The target is Csm2, a protein of the CRISPR system Cms, from Epsilonproteobacteria, and the binder is a nanobody of 112 residues. Structures and outcomes alike are a prediction model's view of the interface, not laboratory results.

Target sequence: MIVLNLKEDKELLNETAKEWAEKIKRTKKTQVRNFYDKVLELEEKIKKEDFDDVLPFIKMLNSKVAYAVNRRVASREFQEMIESCIKQIDTKEKFNTFKLFFEAVIGFYKGE
Starting nanobody: EVQLVESGGGLVQAGGSLRLSCVASGITLEGNYLAWYRQPPGNERDWVATIKDDIKLYADSVKGRFTVSRDNAKNTLYLQMNSLEPEDTATYYCWDARSMIWGQGTLVTVSS

Computed backbone of the complex, before any changes:
């Protein structure tokens, strides 16, 4: 279970991220990178636009990951990770925590 | 070509200090999620510290002893390690989330 709050899960960027990096190992590195690139694009939009206007596009990551799973280029575990995070994102601060978590996960990631 | 090159490792007695450097070429480190990891002999790679803008985060085992910093003009990430303990013996790696690359590592050996 992912909790996007560094005070509630002090291991979010460590053991929690390490566990999820192992869980998502069947999703290829190129797909993990593609989704990280999308997160970086959303970060830039948040800097330029009102957060409430960007939030629908953040939620759209759910449909993008479902599509990737349906086409067998991402694993169900990766979809689970993305969806668990996105449902918690209702503020800029939660988005920033999600980005940090994702970065920590790819730091432990060993997939191909 | 993107490279991260760690240096500054060596043999030091317990209680001593070392400063590790990670020089980047082919990418700019400013603004990136940057991290130090370490791999103790015979063990898995563990997270040590992260720097992202003004945010600095540390593993519990190194809080108060280690300081992460960045010099944007030199495109270099640093790890200042004070009050070193034998448990800190490891190969230390720097990592950049944007490129998803690792350095080759620098060995730190802390003797009792």
């Amino acid at each position: 279970m992912i909790v996007l709050n560094l005070k509630e899960d002090k291991e979010l960027l460590n053991e929690t991220a390490k566990e999820w990096a192992e869980k998502i190992k069947r999703t290829k590195k190129t797909q993990v990178r593609n989704f990280y690139d999308k997160v970086l694009e959303l970060e830039e939009k948040i800097k330029k636009e009102d957060f409430d206007d960007v939030l629908p596009f953040i939620k759209m990551l759910n449909s993008k990951v479902a599509y990737a799973v349906n086409r067998r280029v991402a694993s169900r575990e990766f979809q689970e990770m993305i969806e668990s995070c996105i449902k918690q994102i209702d503020t800029k601060e939660k988005f920033n925590t999600f980005k940090l978590f994702f970065e920590a996960v790819i730091g432990f990631y060993k997939g191909e | 070509e993107v490279q991260l090159v760690e240096s500054g490792g060596g043999l030091v007695q317990a209680g001593g200090s070392l400063r590790l450097s990670c020089v980047a070429s082919g990418i700019t480190l400013e603004g990136n999620y940057l991290a130090w990891y370490r791999q103790p002999p015979g063990n898995e790679r563990d997270w040590v510290a992260t720097i992202k803008d003004d945010i600095k985060l540390y593993a519990d085992s190194v809080k108060g002893r280690f300081t992460v910093s960045r010099d944007n003009a030199k495109n270099t990430l640093y790890l200042q390690m004070n009050s070193l303990e034998p448990e800190d013996t490891a190969t230390y790696y720097c990592w950049d989330a944007r490129s998803m690359i690792w350095g080759q590592g620098t060995l730190v050996t802390v003797s009792s």

Numbering runs sequentially along each chain. The starting design rested mainly on the target's helices. In its CDR1, Y33 lay against the target's L100 and E103. In CDR2, K52 touched L100 with its charge uncomfortably near K99, and L57 met L13. In CDR3, W95 covered E103, I106 and G107, A97 touched E103, the backbone of S99 hydrogen-bonded to R33, and M100 nestled among K29, R33 and I106. The framework helped: E44 and D46 formed salt bridges with the target's K18, while Y37, W47 and W102 lined the stretch around G107 and F108.

The first mutant combined G31N in CDR1, K56I in CDR2, and A97V and M100W in CDR3. G31 and K56 had made no steady contact; A97 had touched the target's E103, and M100 had sat among K29, R33 and I106. The predicted affinity conferred by these swaps trailed that of the best design so far by a wide margin, so the starting design was kept. The model could not place the mutant reliably, leaving no new contacts to read. Added bulk in CDR3 may have contributed, but the four swaps cannot be separated.

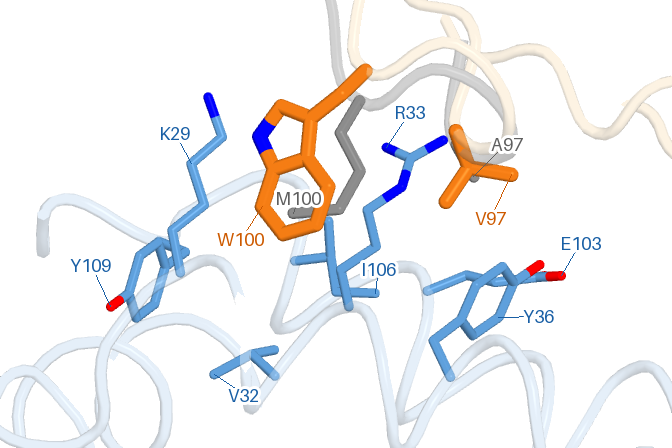
Close-up of M100W and A97V near the target's K29, R33, Y36 and E103, with the old side chains gray, the new ones orange and the target's residues blue. Here and below, any dashes link polar atoms that lie close in one sampled model; the discussion ignores those that don't recur across predictions.

The next mutant carried K52Y in CDR2 and A97V, S99N and M100W in CDR3. K52 had touched the target's L100 near the like-charged K99, A97 had met E103, the S99 backbone had bonded to R33, and M100 had filled the space by K29, R33 and I106. Scoring the four swaps suggested much poorer predicted binding, and none was carried forward. Yet Y52 still met L100, V97 reached Y36 as well as E103, and W100 spread over K29, V32, R33, I106 and Y109; only N99 was left with a slight touch on R33. These contacts do not explain so large a loss.

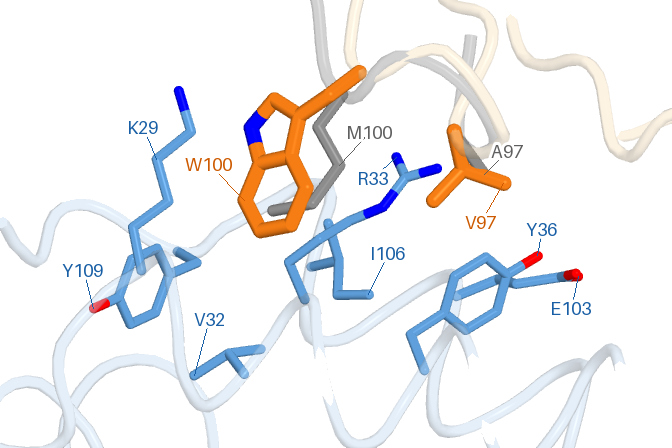
Close-up of M100W and A97V beside the target's K29, V32, R33, Y36, E103, I106 and Y109.

Another mutant joined Y33T in CDR1, L57Y in CDR2, and W95T and S99F in CDR3. Y33 had covered the target's L100 and E103, L57 had met L13, W95 had lain on E103, I106 and G107, and the S99 backbone had held R33. Following these swaps, the binder was predicted to bind the target more strongly, and the mutant became the best design so far. T33 hydrogen-bonded to E103, and Y57 reached L6, L13 and L100. T95 made no steady contact, and F99 only grazed R33. Elsewhere, N32 gained hydrogen bonds to Y36 and K99, and the R45 backbone gained one to K18. Smaller side chains at 33 and 95 may have let the binder settle differently, but no single swap can claim the gain.

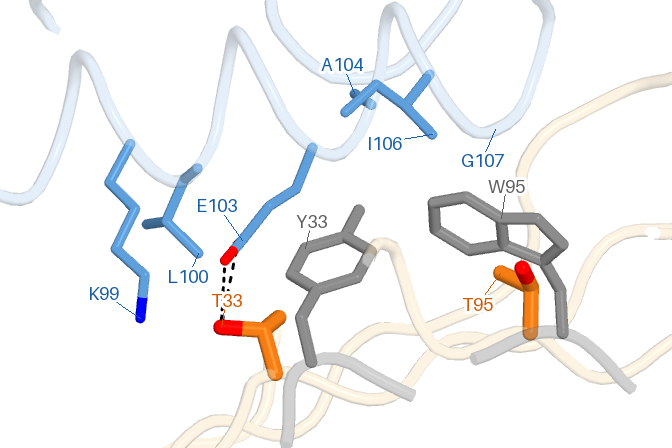
Close-up of Y33T and W95T near the target's K99, L100, E103, I106 and G107.

From that design came a mutant with T33L, Y57E, A97G and F99R. T33 had bonded to the target's E103, Y57 had lain across L6, L13 and L100, A97 had touched Y36, E103 and I106, and F99 had grazed R33. The four-swap variant was set against the best design so far, and its binding was predicted to be far inferior; the parent was retained. No dependable pose emerged. An acidic side chain at 57 would suit a cluster of target leucines poorly, which is one plausible reason among four changes.

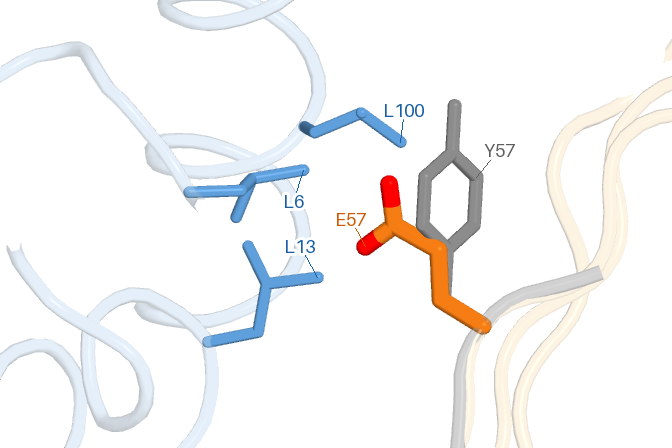
Close-up of Y57E, laid onto the earlier design's pose, near the target's L6, L13 and L100.

T33N was then tried alone in CDR1, where T33 had hydrogen-bonded to the target's E103 and rested against it. The swap likely made the binder neither clearly tighter nor looser, by the model's estimate, and T33 stayed. N33 kept both the bond and the contact, which fits the near-tie: one small polar side chain had replaced another. Nearby, K52 lost its salt bridge with E43 but also its closeness to the like-charged K99.

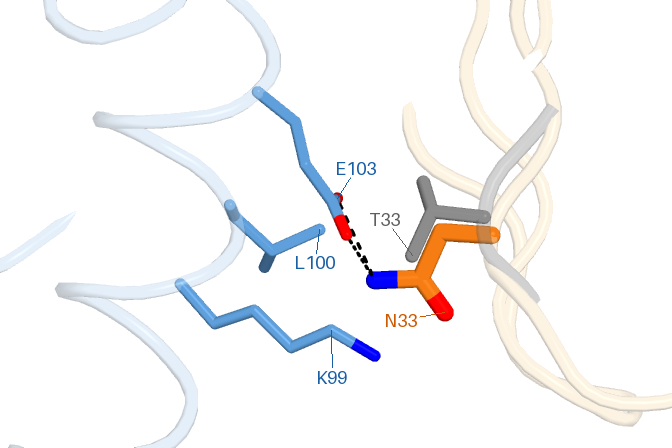
Close-up of T33N near the target's K99, L100 and E103.

The following mutant brought together N32Y, T50Y, Y57V and M100Y. N32 had hydrogen-bonded to the target's Y36 and K99, T50 had made a slight contact with L100, and Y57 had covered L6, L13 and L100. M100 had lain among K29, V32, R33, I106 and Y109, its backbone bonded to K29. In this variant, the binder's predicted hold on the target was much weaker, and the swaps were dropped. The model gave no trustworthy placement. Larger rings at 32 and 50 may have crowded the interface, though the combination leaves that open.

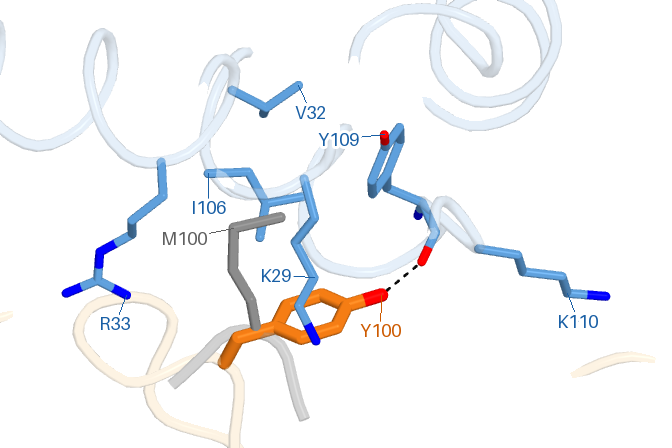
Close-up of M100Y near the target's K29, V32, R33, I106 and Y109.

N32F, T50F, A97N and R98F were tested together next. N32 had bonded to the target's Y36 and K99, T50 had brushed L100, and A97 had touched Y36, E103 and I106. R98 had rested on L40, its backbone bonded to R33. The predicted affinity conferred by the four swaps trailed that of the best design so far by a large margin, and the parent remained in place. Again there was no reliable pose. The side chain of F32 cannot form hydrogen bonds as N32 did, a likely handicap but not a proven cause.

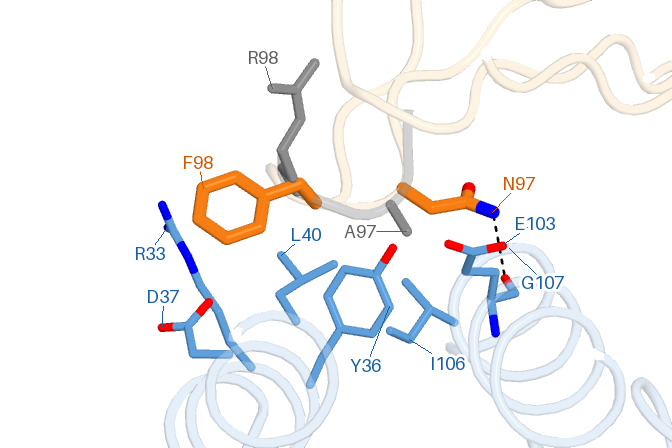
Close-up of A97N and R98F near the target's R33, Y36, L40, E103 and I106.

T33Y, a single swap in CDR1, put back the aromatic residue of the starting design. T33 had bonded to the target's E103 and lain against it. Scoring T33Y suggested much poorer predicted binding, so T33 was kept. Y33 still touched E103 but lost the hydrogen bond, and N32 lost its bonds to Y36 and K99. The larger ring probably disturbed its surroundings without supplying a contact to compensate.

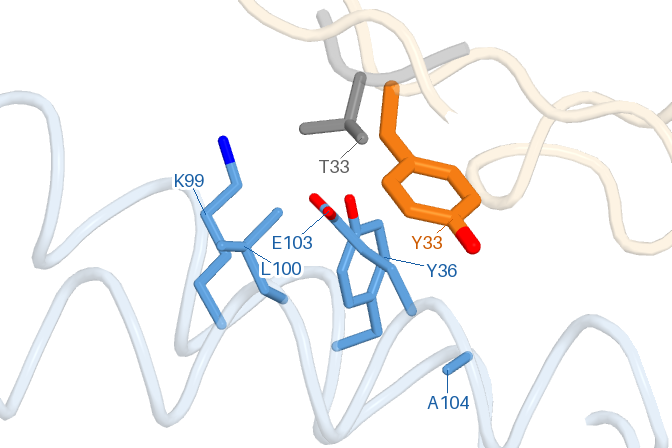
Close-up of T33Y near the target's Y36, K99, L100 and E103.

A further mutant held T33S, Y57N, F99H and M100R. T33 had bonded to the target's E103, Y57 had covered L6, L13 and L100, and F99 had grazed R33. M100 had sat among K29, V32, R33, I106 and Y109, with a backbone bond to K29. Following these swaps, the binder was predicted to bind the target far more weakly, and the mutant was set aside. Its pose could not be trusted. R100 would bring positive charge towards the target's K29 and R33, a probable source of repulsion, but the other three swaps may share the blame.

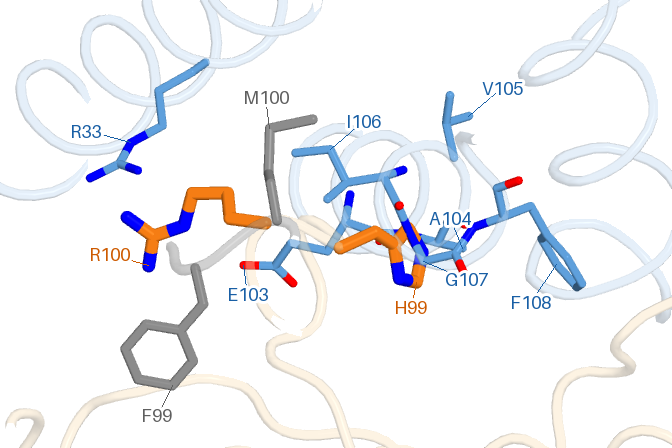
Close-up of M100R and F99H, laid onto the earlier design's pose, near the target's R33, E103, I106 and F108.

Y57F tested CDR2 on its own, removing only the hydroxyl of a tyrosine that had lain across the target's L6, L13 and L100. The variant was set against the best design so far, and its predicted binding was found to be inferior, by a plain rather than a drastic margin; Y57 was retained. F57 touched the same three leucines, so the contacts do not account for the loss. The missing polar group is the only chemical difference, and presumably it matters.

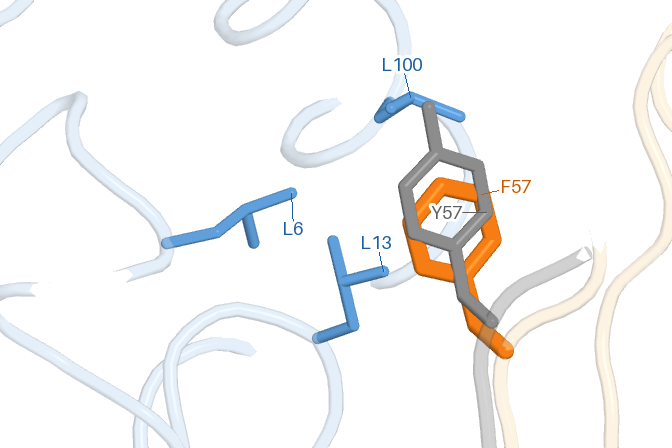
Close-up of Y57F near the target's L6, L13 and L100.

T33D placed an acid in CDR1, where T33 had hydrogen-bonded to the target's E103 and rested against it. The swap likely made the binder tighter, the model predicted, and D33 was carried forward in the new best design so far. D33 formed a salt bridge with K99 while still touching E103, whose like charge lay close. K52 gained contact with N96, but N32 lost its hydrogen bonds to Y36 and K99. The new attraction to K99 probably outweighed those losses and the repulsion from E103.

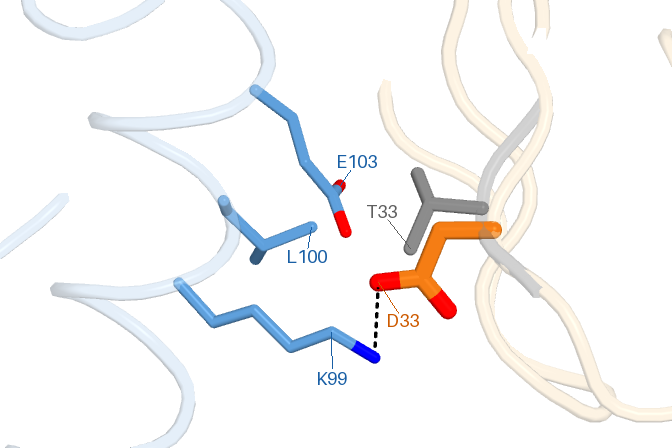
Close-up of T33D near the target's K99, L100 and E103.

T50I, a lone swap in CDR2, replaced a threonine that had only a slight contact with the target's L100. In this variant, the binder's predicted hold on the target was far weaker, and T50 stayed. I50 lightly touched both L13 and L100, so the direct contacts offer no explanation. Isoleucine is larger and lacks the hydroxyl of threonine; either difference could have mattered.

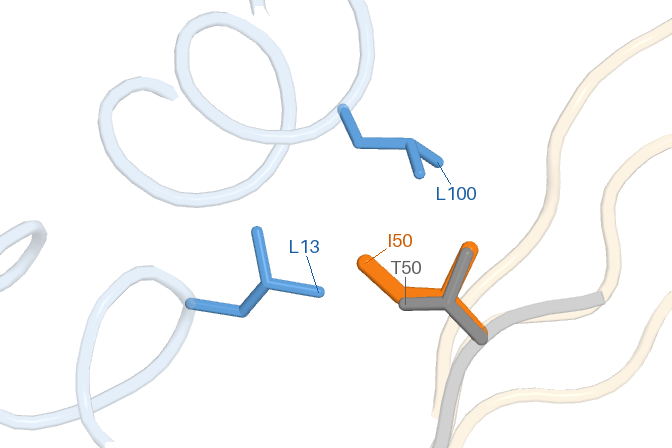
Close-up of T50I near the target's L13 and L100.

D33S, T50Q, Y57D and A97T made up another mutant. D33 had held the target's K99 and touched E103, T50 had brushed L100, Y57 had covered L6 and L100, and A97 had met Y36, E103 and I106. The predicted affinity of this combination trailed that of the best design so far by a wide margin, and D33 and its neighbors were kept. No pose was dependable. S33 carries no charge to pair with K99, a likely part of the loss.

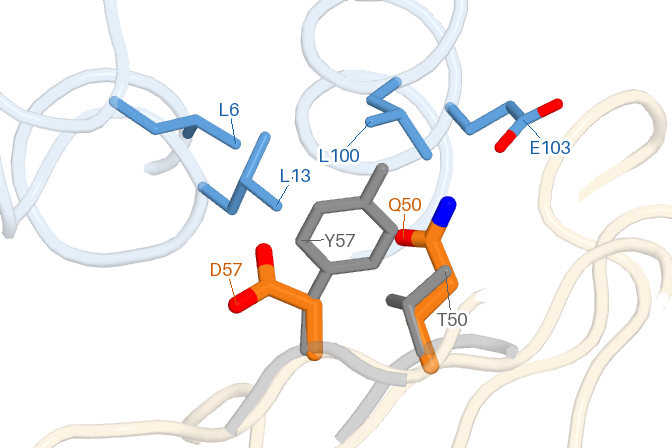
Close-up of Y57D and T50Q, laid onto the earlier design's pose, near the target's L6, L13, L100 and E103.

The next combination was D33Y, K52Y, I55L and A97V. D33 had paired with the target's K99, and K52 had formed a salt bridge with E43 while touching N96 and L100. A97 had met Y36, E103 and I106; I55 had made no steady contact. Scoring the combination suggested much poorer predicted binding, and the parent was retained. The model settled on no firm pose. Two tyrosines had replaced two charged residues, so the lost pairings with K99 and E43 probably hurt.

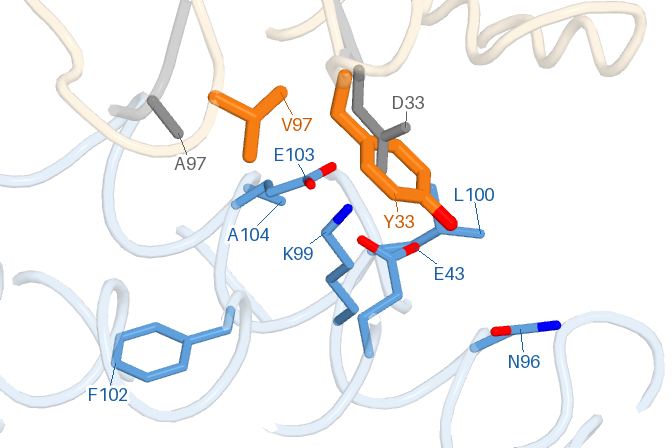
Close-up of D33Y and A97V, laid onto the earlier design's pose, near the target's K99, L100 and E103.

R98W changed one CDR3 residue, an arginine that had lain against the target's L40. Following R98W, the binder was predicted to bind the target far more weakly, and R98 was kept. With no reliable pose, there were no replacement contacts to judge. The swap exchanged a flexible, positively charged side chain for a broad, uncharged ring, which perhaps fitted this part of the interface badly.

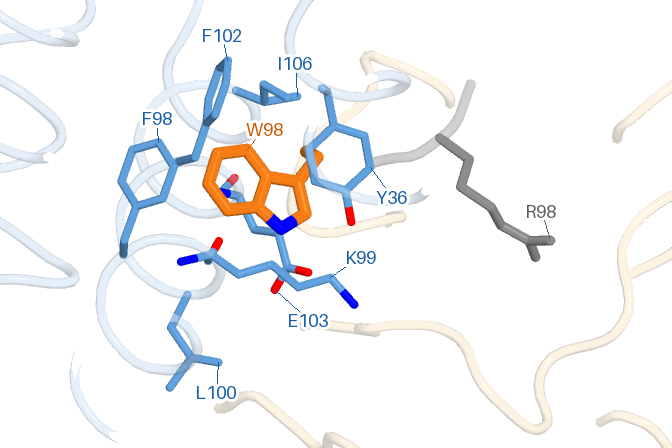
Close-up of R98W, laid onto the earlier design's pose, near the target's Y36, L100, E103 and I106.

D33T, T50V, K52R and Y57F were then combined. D33 had paired with the target's K99, T50 had grazed L100, K52 had bridged to E43 and touched N96 and L100, and Y57 had covered L6 and L100. The variant was set against the best design so far, and its predicted binding was found to be far inferior; none of the swaps was adopted. Its placement was unreliable. R52 preserved the positive charge, but T33 gave up the negative one facing K99, a probable contributor.

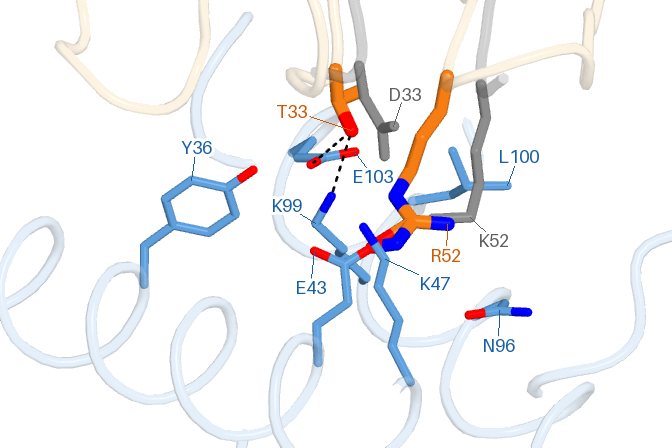
Close-up of K52R and D33T near the target's E43, N96, K99, L100 and E103.

A97V tested the CDR3 alanine alone, where A97 had touched the target's Y36, E103 and I106. The swap likely made the binder much looser, by the model's prediction, and A97 stayed. V97 met the same three residues, but M100 lost its backbone bond to K29 and its contact with V32. The extra bulk of valine may have shifted the loop enough to spoil its neighbor's fit.

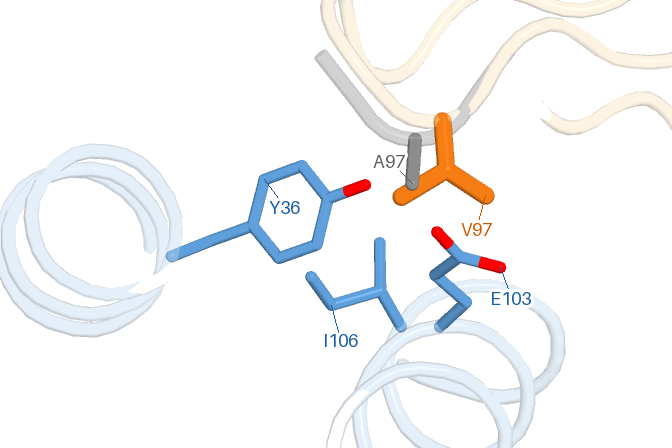
Close-up of A97V near the target's Y36, E103 and I106.

The last mutant combined D33Y, L34T, Y57L and T95W, returning three positions to their starting residues. D33 had held the target's K99, Y57 had covered L6 and L100, and L34 and T95 had made no steady contact. In this variant, the binder's predicted hold on the target was far weaker, and the parent stood. Y33 met L100 and E103, L57 met L13, and W95 again covered E103, I106 and G107. Contacts from R45 to F108, K52 to N96 and A97 to I106 disappeared. W95's broad contact evidently did not offset the combined losses, which probably included the charge pairing with K99.

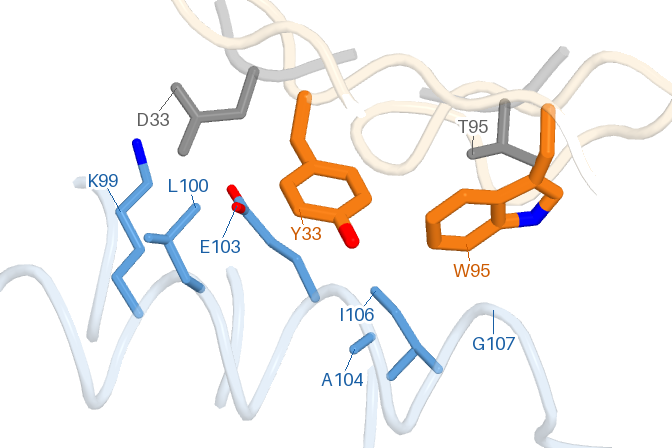
Close-up of D33Y and T95W near the target's K99, L100, E103, I106 and G107.

The best design overall was therefore the one carrying Y33D, L57Y, W95T and S99F relative to the start, and it was predicted to bind far better than the starting nanobody.

Final nanobody: EVQLVESGGGLVQAGGSLRLSCVASGITLEGNDLAWYRQPPGNERDWVATIKDDIKYYADSVKGRFTVSRDNAKNTLYLQMNSLEPEDTATYYCTDARFMIWGQGTLVTVSS

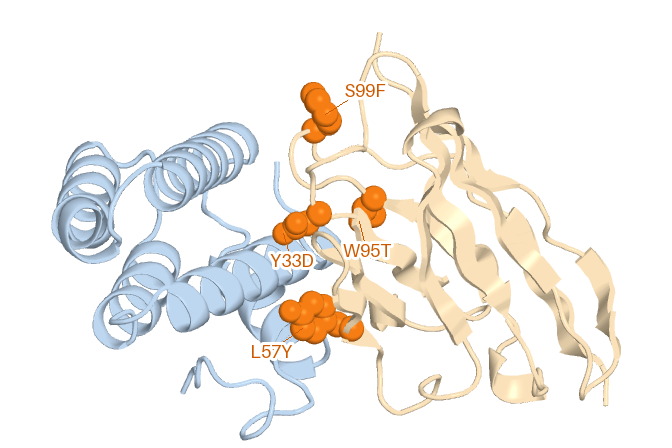
The whole final complex, with the target pale blue, the binder pale orange and the side chains that differ from the start shown as orange spheres.

The predictions favor a binder that meets this target with matched charges and compact side chains. Position 33 wanted a small acid facing the target's K99: D33 beat T33 in a direct comparison, N33 roughly matched T33, and Y33 alone was far worse than T33. Position 57 favored tyrosine over the target's leucines, and even the loss of its hydroxyl was costly. Position 97 favored alanine, 50 threonine and 98 arginine; the single swaps to valine, isoleucine and tryptophan there were each strongly disfavored.

Other lessons are less certain. K52, paired with E43, and M100, set among K29, V32, R33, I106 and Y109, looked valuable, but their replacements failed only in combinations. T95 and F99 arrived together with other swaps, so their separate worth is unknown. The framework was never varied; its E44 and D46 salt bridges with K18, and the contacts of Y37, R45, W47 and W102 around G107 and F108, were part of the best predicted interface. What the predictions advise against is extra bulk at 33, 50 or 97, the loss of the negative charge facing K99, and the assumption that more contact means better binding.